Recognition of a Bacterial Quinol Monooxygenase by a Helical Minibinder

The target is quinol monooxygenase from Bacteria, and the binder is a 91-residue helical minibinder. The structures here are computed models, and every stated effect on binding likewise comes from a calculated interface score, not from an experiment.

Target sequence: MMRRVKPAMGALTLAAFMLAVGAGRQARALTVPDKPIVRIAEVEIDPAQIEEYKTYLREEIAASVAREPGVLSLSAVAIAGQPASIRLLEVYASDAAYQAHLRTPHFLKYKQGTADMVRSLRLIETEPVMLCAKGGGSYC
Starting binder sequence: DIEKDLLELFKGVGVGKNLAKEFFKKLKEKGISFKSKEFVKFLKDFLKRQYIGYYDLFYDFFKKHSPKLAKAFEEAIKNQPGYESFLKYIQ

Backbone model:
């Protein structure tokens, strides 16, 4: 009865179907925010105050990512050889998430505490091409 | 005093002395009046560069000092990030 052994493939197909559906559901549950905000920030800091500025910035980034579900990613770097030239890539789930972020106590502490350290600030609106990281990511 | 109120508002939203000084210096160099549509555009472009999504606070500033320019400011931010949140706030 070779065809009845092949209906055992139907049971394996059902298990594979259930696993595939389960995996697909988890991926969708972890994924894509509607209408994300993706920005580059270019910040020039008073070189005499760069270390104090970075202390404020680390605290703000850590608090934002930990406390705000709508702050998907905040990454900050200094240009090599230009320690006071800070560049950020910022990803927010939505405009509403971004506006909420700007009103948080931890962002206001950073913004107000570093205000006189900032020599210039430029925000660049972007359209994401691809935003990937190990463990997945939006637009990957 | 319109300049004092704007400076206090800048401090409140985290625009520091260096950037505020440059703002007023450039405003004077360009001969832009606080009562002009050029000021509305100049302020809007500056706020865009400063992490300012508080358009409601600057709309209220215009309502207080130059009510006709409050309309011009609303039109100037219409196509900017933060406009939807601004509309919800002023409702």
């Amino acid at each position: 009865m070779m065809r009845r052994v092949k209906p055992a493939m139907g049971a394996l197909t059902l298990a594979a179907f259930m696993l595939a559906v389960g995996a697909g559901r988890q991926a969708r549950a972890l994924t894509v925010p509607d209408k994300p905000i993706v920005r580059i920030a270019e910040v020039e800091i008073d070189p005499a105050q760069i270390e104090e500025y970075k202390t404020y910035l680390r605290e703000e980034i850590a608090a934002s990512v930990a406390r705000e579900p709508g702050v998907l990613s905040l990454s900050a770097v200094a240009i090599a050889g230009q320690p006071a030239s800070i560049r950020l890539l910022e990803v927010y789930a939505s405009d509403a998430a971004y506006q909420a972020h700007l009103r948080t106590p931890h962002f206001l502490k950073y913004k107000q505490g570093t205000a006189d350290m900032v020599r210039s600030l430029r925000l660049i609106e972007t359209e994401p091409v691809m935003l990937c990281a190990k463990g997945g990511g939006s637009y990957c | 005093d319109i300049e004092k109120d704007l400076l206090e508002l800048f401090k409140g939203v985290g625009v520091g002395k260096n950037l505020a000084k440059e703002f007023f210096k450039k405003l004077k160099e360009k001969g832009i009046s606080f009562k002009s549509k050029e000021f509305v555009k100049f302020l809007k472009d500056f706020l865009k560069r400063q992490y300012i999504g508080y358009y409601d606070l600057f709309y209220d500033f215009f309502k207080k000092h130059s009510p006709k320019l409050a309309k011009a400011f609303e039109e100037a931010i219409k196509n900017q990030p933060g406009y939807e949140s601004f509309l919800k706030y002023i409702q």

The site on the target combines three surfaces. Helical residues from Asp95 to Ala115 supply a mixed face that includes Tyr98, Leu102, Arg103, Phe107 and Lys111. Strand residues Glu90, Tyr92 and Arg119 to Leu123 add a largely hydrophobic strip with charged neighbours. Loops contribute Asp46, Asp116 to Val118 and the N-terminal stretch from Met1 to Pro7.

In the starting model, the binder's Tyr51 lies against target Ala41, Glu90, Leu121 and Leu123 and hydrogen-bonds to Glu90. Binder Asp56 forms a salt bridge with target Arg103, and the side chain of binder Asn18 hydrogen-bonds to the backbone of target Asp116. Each trial below is compared with the reference, the best design so far. A variant predicted to be better replaces it; otherwise the reference stands.

Trial 1. Incorporating R49E into the starting design is predicted to reduce affinity. Position 49 is on binder helix 3, where Arg49 makes only slight contact with target Leu121, Arg122 and Leu123. Glu49 finds no lasting contact of its own, and the modelled pose shifts. Binder Gly53 gains a backbone hydrogen bond to target Arg103, but Tyr51 loses its packing against Leu123 and Gly82 loses its backbone hydrogen bond to Asp95. Those losses may outweigh the gain. The starting design remains the reference.

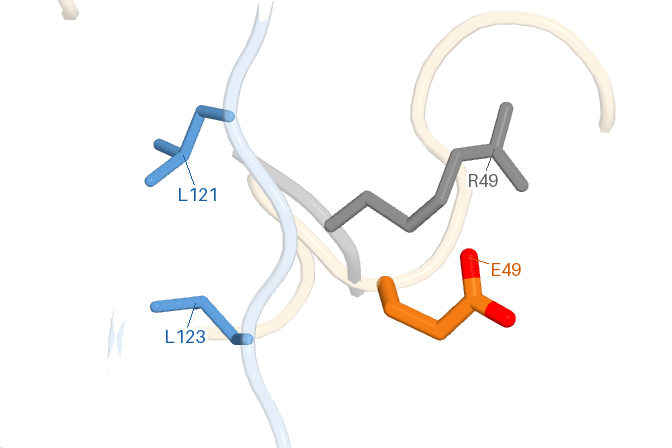
Close-up of R49E, with the old side chain gray, the new one orange and target residues Leu121 and Leu123 blue. In every panel, a dashed line is a polar contact in that particular model; only those that persist from model to model count as bonds in the text.

Trial 2. With Y51P/S85D, binding is predicted to go down. Tyr51 sits in a loop and holds Glu90 as described above; Ser85, on helix 6, hydrogen-bonds to target Asp95 and lies against Gln99. The model places neither new side chain reliably, so the new contacts cannot be read. One plausible factor is that proline has neither the aromatic ring nor the hydroxyl of Tyr51, but the two substitutions are not separated. The reference is unchanged.

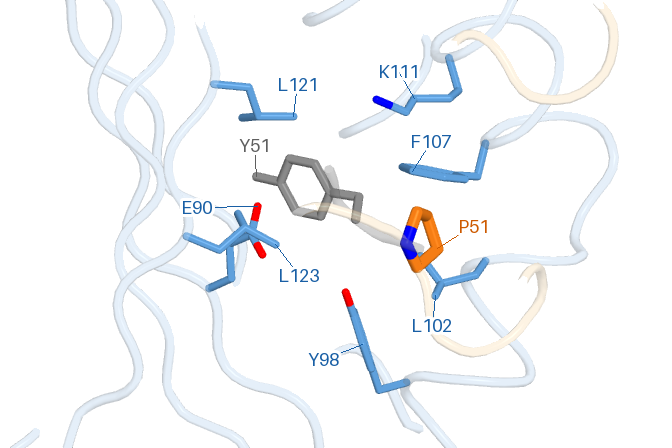
Close-up of Y51P, laid onto the earlier design's pose, with target residues Glu90, Tyr98, Leu102, Phe107, Lys111, Leu121 and Leu123.

Trial 3. Predicted affinity for the target after K17Y/G53Y is greatly reduced. Lys17, on helix 2, contacts target Asp116 and hydrogen-bonds to it through its own backbone. Gly53, in a loop, lies lightly against Gln99, Leu102 and Arg103. Neither tyrosine has a dependable modelled position. Replacing glycine with so large a side chain could crowd the loop, though the share due to each substitution is unknown. The starting design is kept.

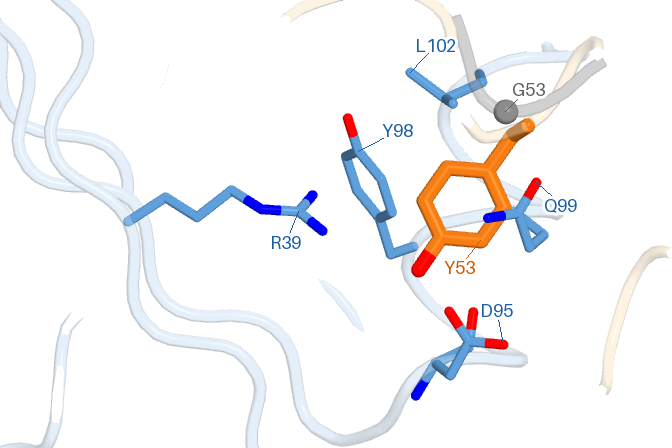
Close-up of G53Y, laid onto the earlier design's pose, with target residues Arg39, Asp95, Tyr98, Gln99 and Leu102.

Trial 4. The G14W/N18M variant's predicted affinity for the target decreases by a large margin. Gly14 is a loop residue with light contact to target Lys111, Gln112 and Ala115, while Asn18, on helix 2, bonds to the backbone of Asp116. Methionine cannot reproduce that side-chain hydrogen bond, and tryptophan brings much more bulk than glycine. Crowding at position 14 is a possible cause, but the model gives no trustworthy placement for either residue. The reference again stands.

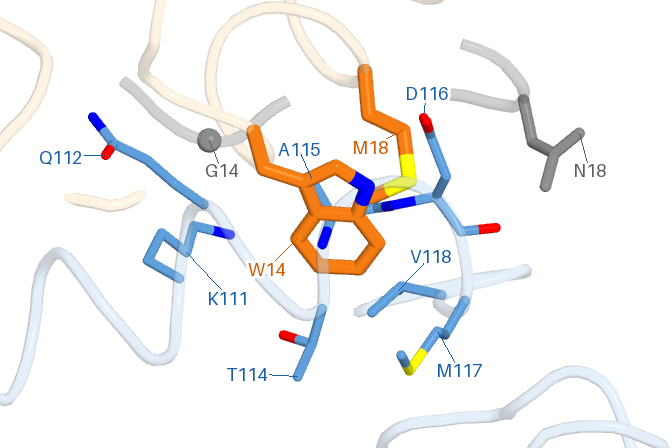
Close-up of G14W and N18M, laid onto the earlier design's pose, with target residues Lys111, Gln112, Thr114, Ala115, Asp116, Met117 and Val118.

Trial 5. Per the model, N18F/R49E probably enhances recognition of the target, and by a large margin. Phe18 gives up the hydrogen bond of Asn18 but lies against target Asp46, Asp116, Met117, Val118 and Arg119. Glu49 has slight contact with Leu121 and Leu123, and Tyr51 gains packing against Phe107. Because R49E alone is predicted to be harmful in the starting design, the gain probably depends on Phe18, whose large hydrophobic ring suits Met117 and Val118; N18F is not tested alone. Both substitutions enter the new reference.

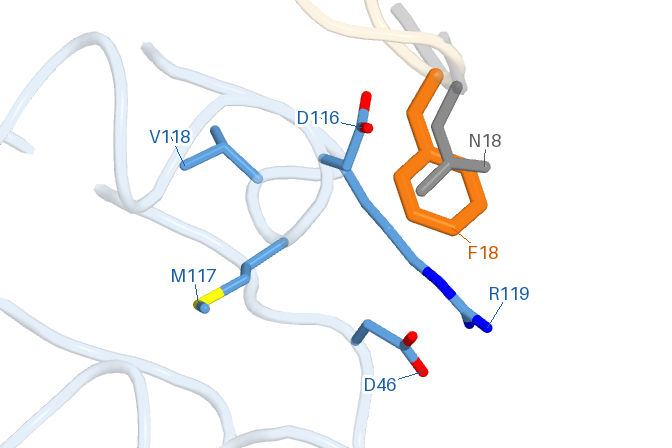
Close-up of N18F, with target residues Asp46, Asp116, Met117, Val118 and Arg119.

Trial 6. If the binder takes on V15T/Q50P, its engagement with the target will likely be severely impaired. Val15 is a loop residue just touching target Ala115. Gln50, on helix 3, hydrogen-bonds to Lys111 through its backbone and lies against Leu121. Proline is generally a poor fit within a helix and may disturb this backbone contact. Neither new side chain is placed with confidence, and the pair is not resolved into separate effects. The reference stays as trial 5 left it.

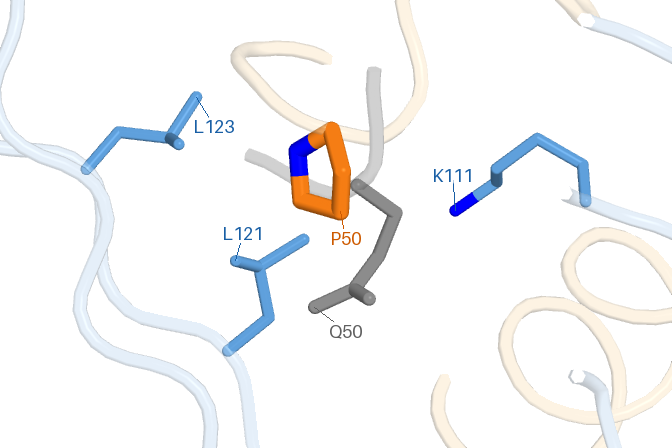
Close-up of Q50P, laid onto the earlier design's pose, with target residues Lys111, Leu121 and Leu123.

Trial 7. Incorporating V15W is predicted to reduce affinity strongly. Trp15 still has only slight contact with target Ala115, yet the whole pose moves. Gln50 now lies against Ser120 instead of Leu121, Tyr51 forms a backbone-to-backbone hydrogen bond with Leu121, and Pro81 reaches Glu125. In exchange, Gly12 loses its backbone hydrogen bond to Gln112, and Leu19 loses Val118. The bulk of tryptophan probably displaces the binder without earning contacts of its own. V15W is not carried forward.

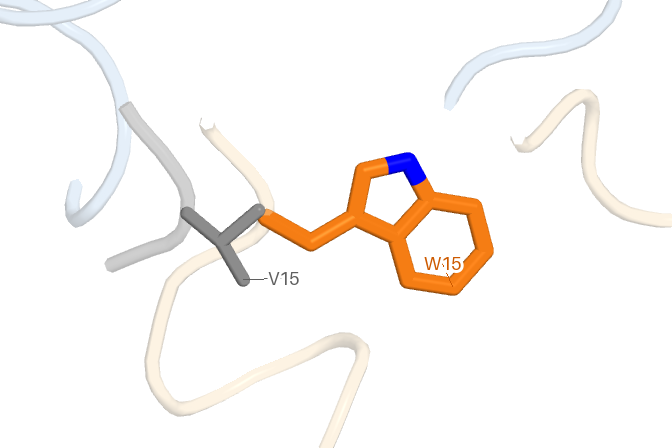
Close-up of V15W, with no target residue close enough to be drawn.

Trial 8. With V13T/D56P, binding is predicted to go down sharply. Val13, on helix 1, makes slight contact with target Lys111; Asp56, on helix 4, forms the salt bridge with Arg103. Proline has no charge with which to keep that salt bridge, a likely contributor to the loss. The modelled positions of both new residues are unreliable, and V13T may also play a part. The reference does not change.

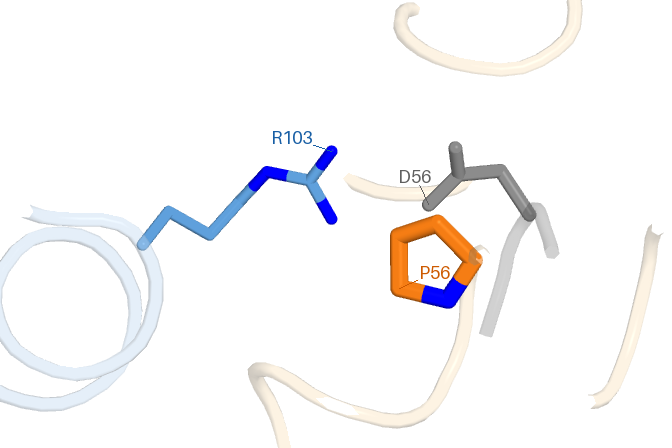
Close-up of D56P, laid onto the earlier design's pose, with target residue Arg103.

Trial 9. Predicted affinity for the target after L19E/Y51F is reduced. Leu19, on helix 2, lies against target Val118 and Ser120; Glu19 keeps only Ser120. Tyr51 has been hydrogen-bonding to Glu90 and packing against Glu90, Tyr98, Phe107 and Leu123, whereas Phe51 holds no stable contact in a shifted pose. Phenylalanine lacks the hydroxyl, which may explain part of the loss. Phe18 also loses Met117, and Tyr89 loses Arg103. The effects of the two substitutions remain entangled, and neither is retained.

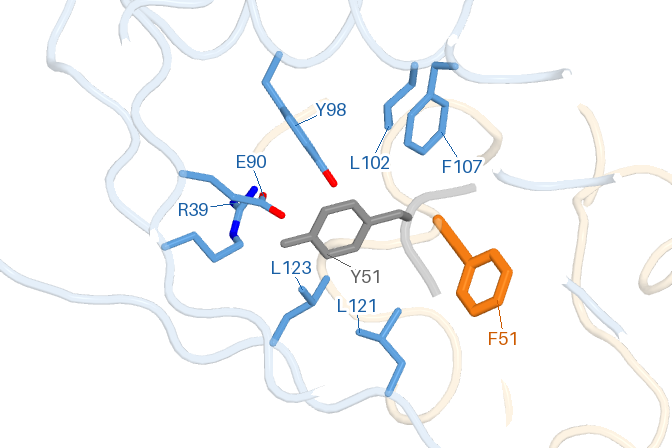
Close-up of Y51F, with target residues Arg39, Glu90, Tyr98, Leu102, Phe107, Leu121 and Leu123.

Trial 10. The G12S/K17Y variant's predicted affinity for the target decreases greatly. Ser12, on helix 1, keeps the backbone hydrogen bond to target Gln112 that Gly12 made. Tyr17 still lies against Asp116, but its backbone now bonds to the backbone of Ala115. As the pose shifts, Gln50 gains a hydrogen bond and packing with Ser120, and Tyr51 bonds to Tyr98. Phe18 loses Asp46 and Val118, and Leu19 also loses Val118. This weakened hydrophobic contact is a plausible cause, not assignable to one substitution. The reference holds.

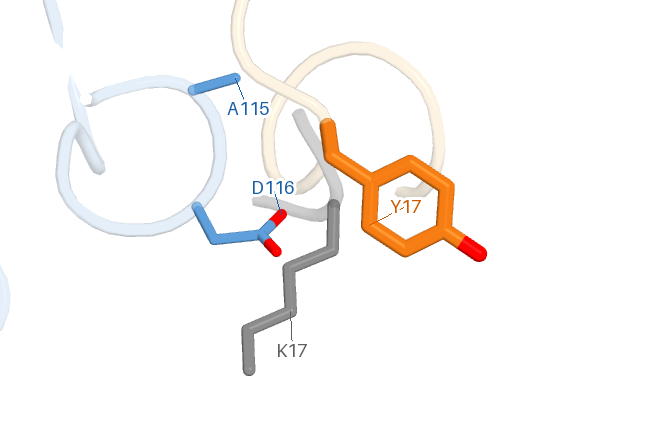
Close-up of K17Y, with target residues Ala115 and Asp116.

Trial 11. Per the model, D56Y probably impairs recognition of the target. This trial isolates position 56: the salt bridge between Asp56 and target Arg103 disappears, and Tyr56 only grazes the arginine. Tyrosine has no negative charge to offer, the likeliest reason for the decline. Leu19 also loses Val118, and Tyr54 loses its packing against Arg103. Asp56 stays in the reference.

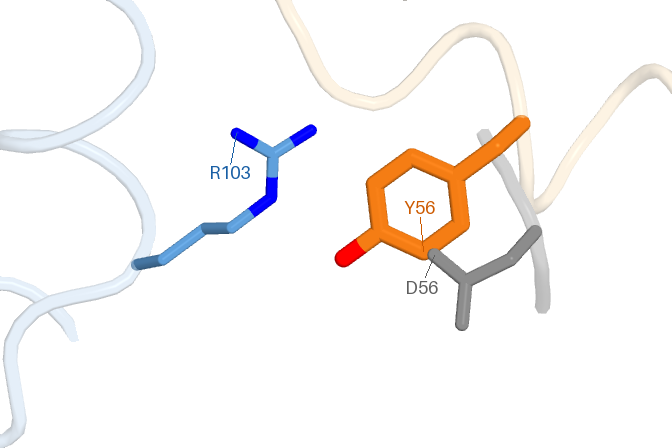
Close-up of D56Y, with target residue Arg103.

Trial 12. If the binder takes on Y89R, its engagement with the target will likely be impaired. Tyr89, on helix 6, lies against target Arg103. Arg89 still does so, but now sets one positive charge near another, and this repulsion probably contributes to the loss. Elsewhere, Leu19 loses Val118, Tyr51 loses Phe107 and Tyr54 loses Arg103. Tyr89 is retained.

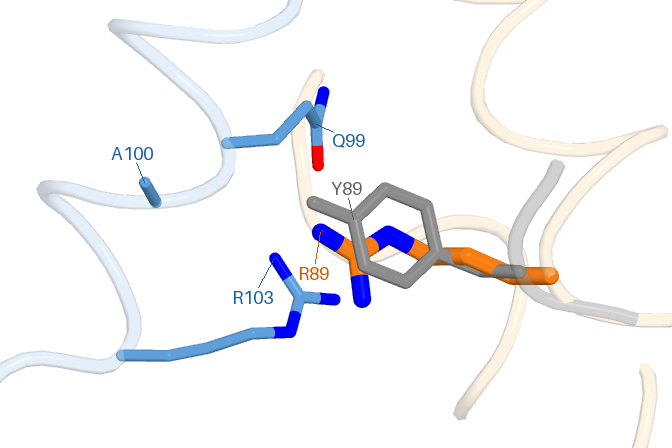
Close-up of Y89R, with the old binder laid onto the new pose and target residues Gln99, Ala100 and Arg103.

Trial 13. Incorporating Y51K is predicted to boost affinity. Lys51 exchanges the tyrosine's hydrogen bond for a salt bridge with target Glu90, while lying against Tyr98, Leu102, Phe107, Leu121 and Leu123. Glu49 now packs against Arg122, and its side chain hydrogen-bonds to the backbone of Leu123. Leu19 loses Val118 and Gln50 loses packing against Leu121. The likely advantage is lysine's positive charge opposite Glu90, combined with a long chain that can lie along hydrophobic neighbours. Y51K joins the reference.

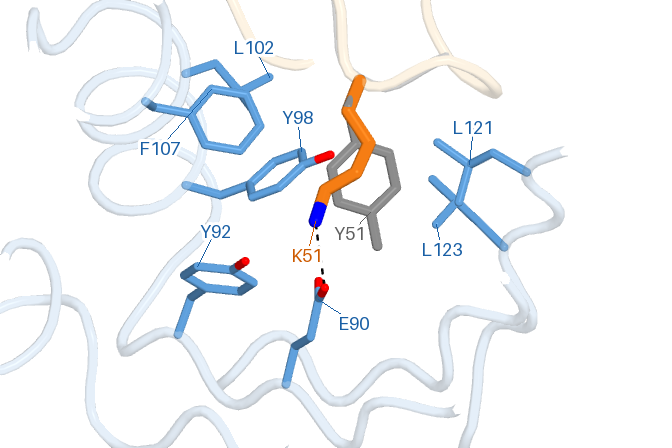
Close-up of Y51K, with target residues Glu90, Tyr92, Tyr98, Leu102, Phe107, Leu121 and Leu123.

Trial 14. With G12S/Q80T, binding is predicted to go up. Ser12 preserves the backbone hydrogen bond to target Gln112 and adds packing against Met1. Position 80, in a loop, has no stable target contact before or after the change. The small added side chain at position 12 may account for some of the gain, but the contacts do not show what Q80T does, and neither substitution is tested alone here. Both are carried forward.

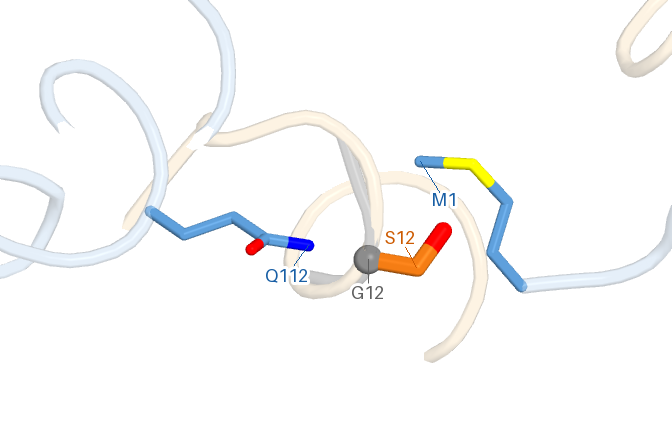
Close-up of G12S, with the old binder laid onto the new pose and target residues Met1 and Gln112.

Trial 15. Predicted affinity for the target after V13I/I52K is greatly reduced. Ile13 keeps slight contact with target Lys111 but not with Met1 or Leu108. Lys52, in a loop where Ile52 lightly met Leu102 and Lys111, forms a salt bridge with Glu125, a backbone hydrogen bond to Gln99, and packing against Arg39, Leu123 and Glu125. Lys11 and Gly16 gain contacts with Ala115, and Lys51 gains a backbone hydrogen bond to Tyr98. However, Glu49 loses Arg122 and Leu123, and Gln50 loses its backbone bond to Lys111. The new salt bridge probably comes at the expense of these established contacts. Neither substitution is adopted.

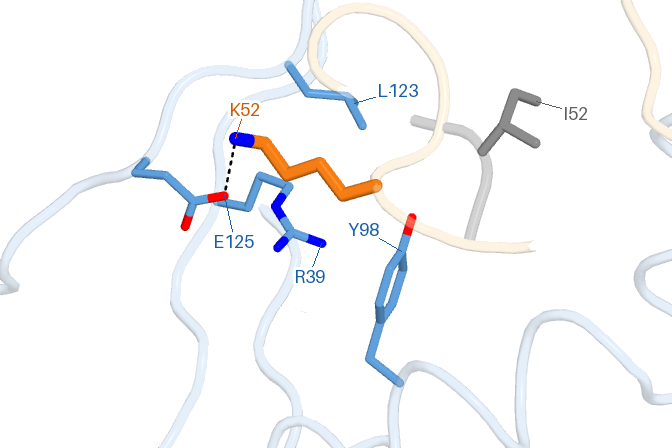
Close-up of I52K, with the old binder laid onto the new pose and target residues Arg39, Tyr98, Leu123 and Glu125.

Trial 16. The K51F/Y54L variant's predicted affinity for the target decreases greatly. Phe51 loses the salt bridge with Glu90 and packs instead against Arg39 and Leu123, with a backbone hydrogen bond to Tyr98. Leu54, in the same loop, keeps the Arg103 contact of Tyr54 but loses Leu108. The pose shifts: Lys11 gains Ala115, while Ser12 loses Met1 and Glu49 loses Arg122 and Leu123. Phenylalanine's lack of charge opposite Glu90 is a probable factor, although Y54L may contribute. Lys51 and Tyr54 remain.

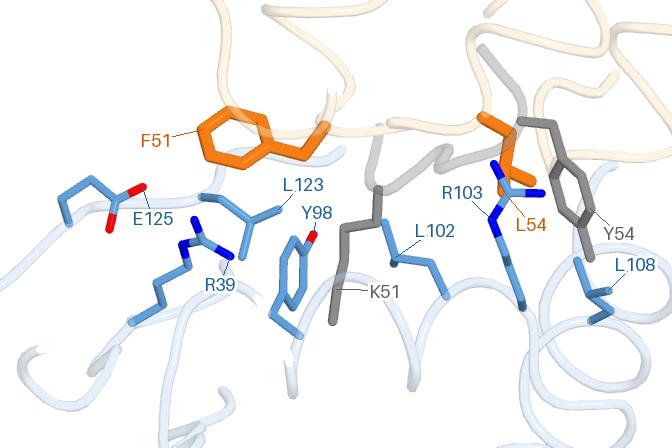
Close-up of K51F and Y54L, with target residues Arg39, Tyr98, Leu102, Arg103, Leu108, Leu123 and Glu125.

Trial 17. Per the model, E49D/Q91N probably leaves recognition of the target roughly intact. Asp49 has only slight contact with Leu121 and Leu123, losing the packing against Arg122 and the hydrogen bond to the backbone of Leu123. Asn91, in the C-terminal loop, no longer reaches Pro7. Ser12 also loses Met1, and the side chain of Gln50 loses its hydrogen bond to the backbone of Leu121. The shorter side chains probably reach less far, but the contacts do not explain why so many losses cost so little. The reference is not replaced.

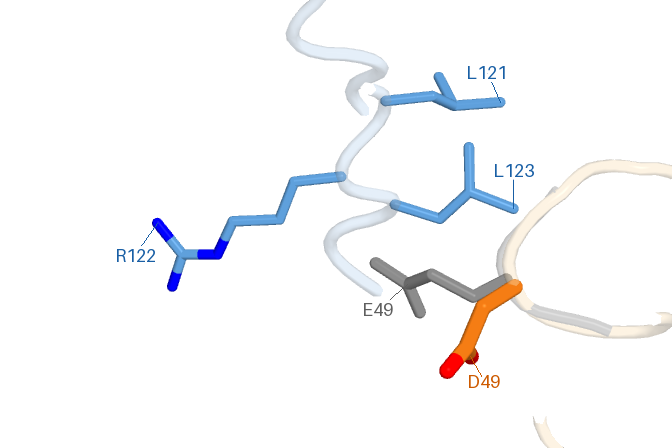
Close-up of E49D, with target residues Leu121, Arg122 and Leu123.

The best design overall is therefore the one from trial 14, carrying G12S, N18F, R49E, Y51K and Q80T. It is predicted to bind far better than the starting design.

Final binder sequence: DIEKDLLELFKSVGVGKFLAKEFFKKLKEKGISFKSKEFVKFLKDFLKEQKIGYYDLFYDFFKKHSPKLAKAFEEAIKNTPGYESFLKYIQ

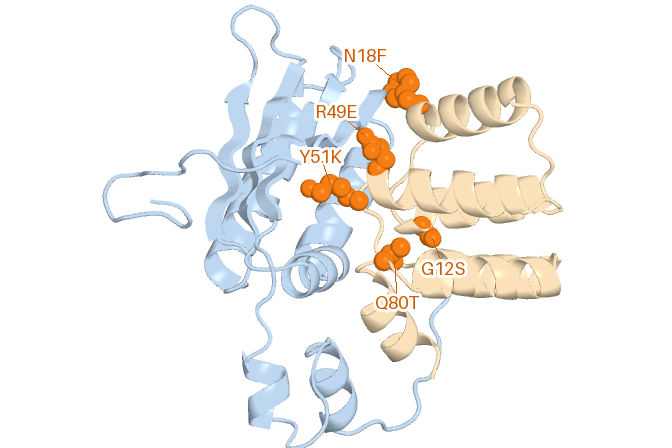
The whole final complex, with the target pale blue, the binder pale orange and the side chains that differ from the start shown as orange spheres.

What this target wants from a binder, according to the predictions, is a hydrophobic anchor flanked by well-matched charges. At position 18, a large aromatic side chain is favored against Met117 and Val118, with the caveat that Phe18 arrived together with Glu49. At position 51, the predictions favor lysine, which pairs with Glu90 and lies along the surrounding hydrophobic residues. Tyrosine is serviceable there; phenylalanine and proline appear only in weaker combinations.

Position 56 calls for a negative charge facing Arg103: tyrosine alone is predicted to be worse, and proline fares badly alongside V13T. Near the same arginine, position 89 favors tyrosine over a second positive charge. Glutamate at position 49 can engage Arg122 and Leu123, but its value depends on context, since R49E alone is unfavorable in the starting design and the shorter aspartate, tested with Q91N, costs little.

Helix 2 and the turn before it tolerate little disturbance. Valine at position 15 is favored over tryptophan, and both combinations containing K17Y fare poorly. Bulk at Gly14 or Gly53, proline at position 50 and lysine at position 52 are also best avoided, though each was tested only with a partner. Serine at position 12 is compatible with the best design, but its own contribution is unresolved. The broader lesson is to match charges at Glu90 and Arg103, fill the hydrophobic patch near Met117, and distrust any new contact that shifts the binder away from those it already has.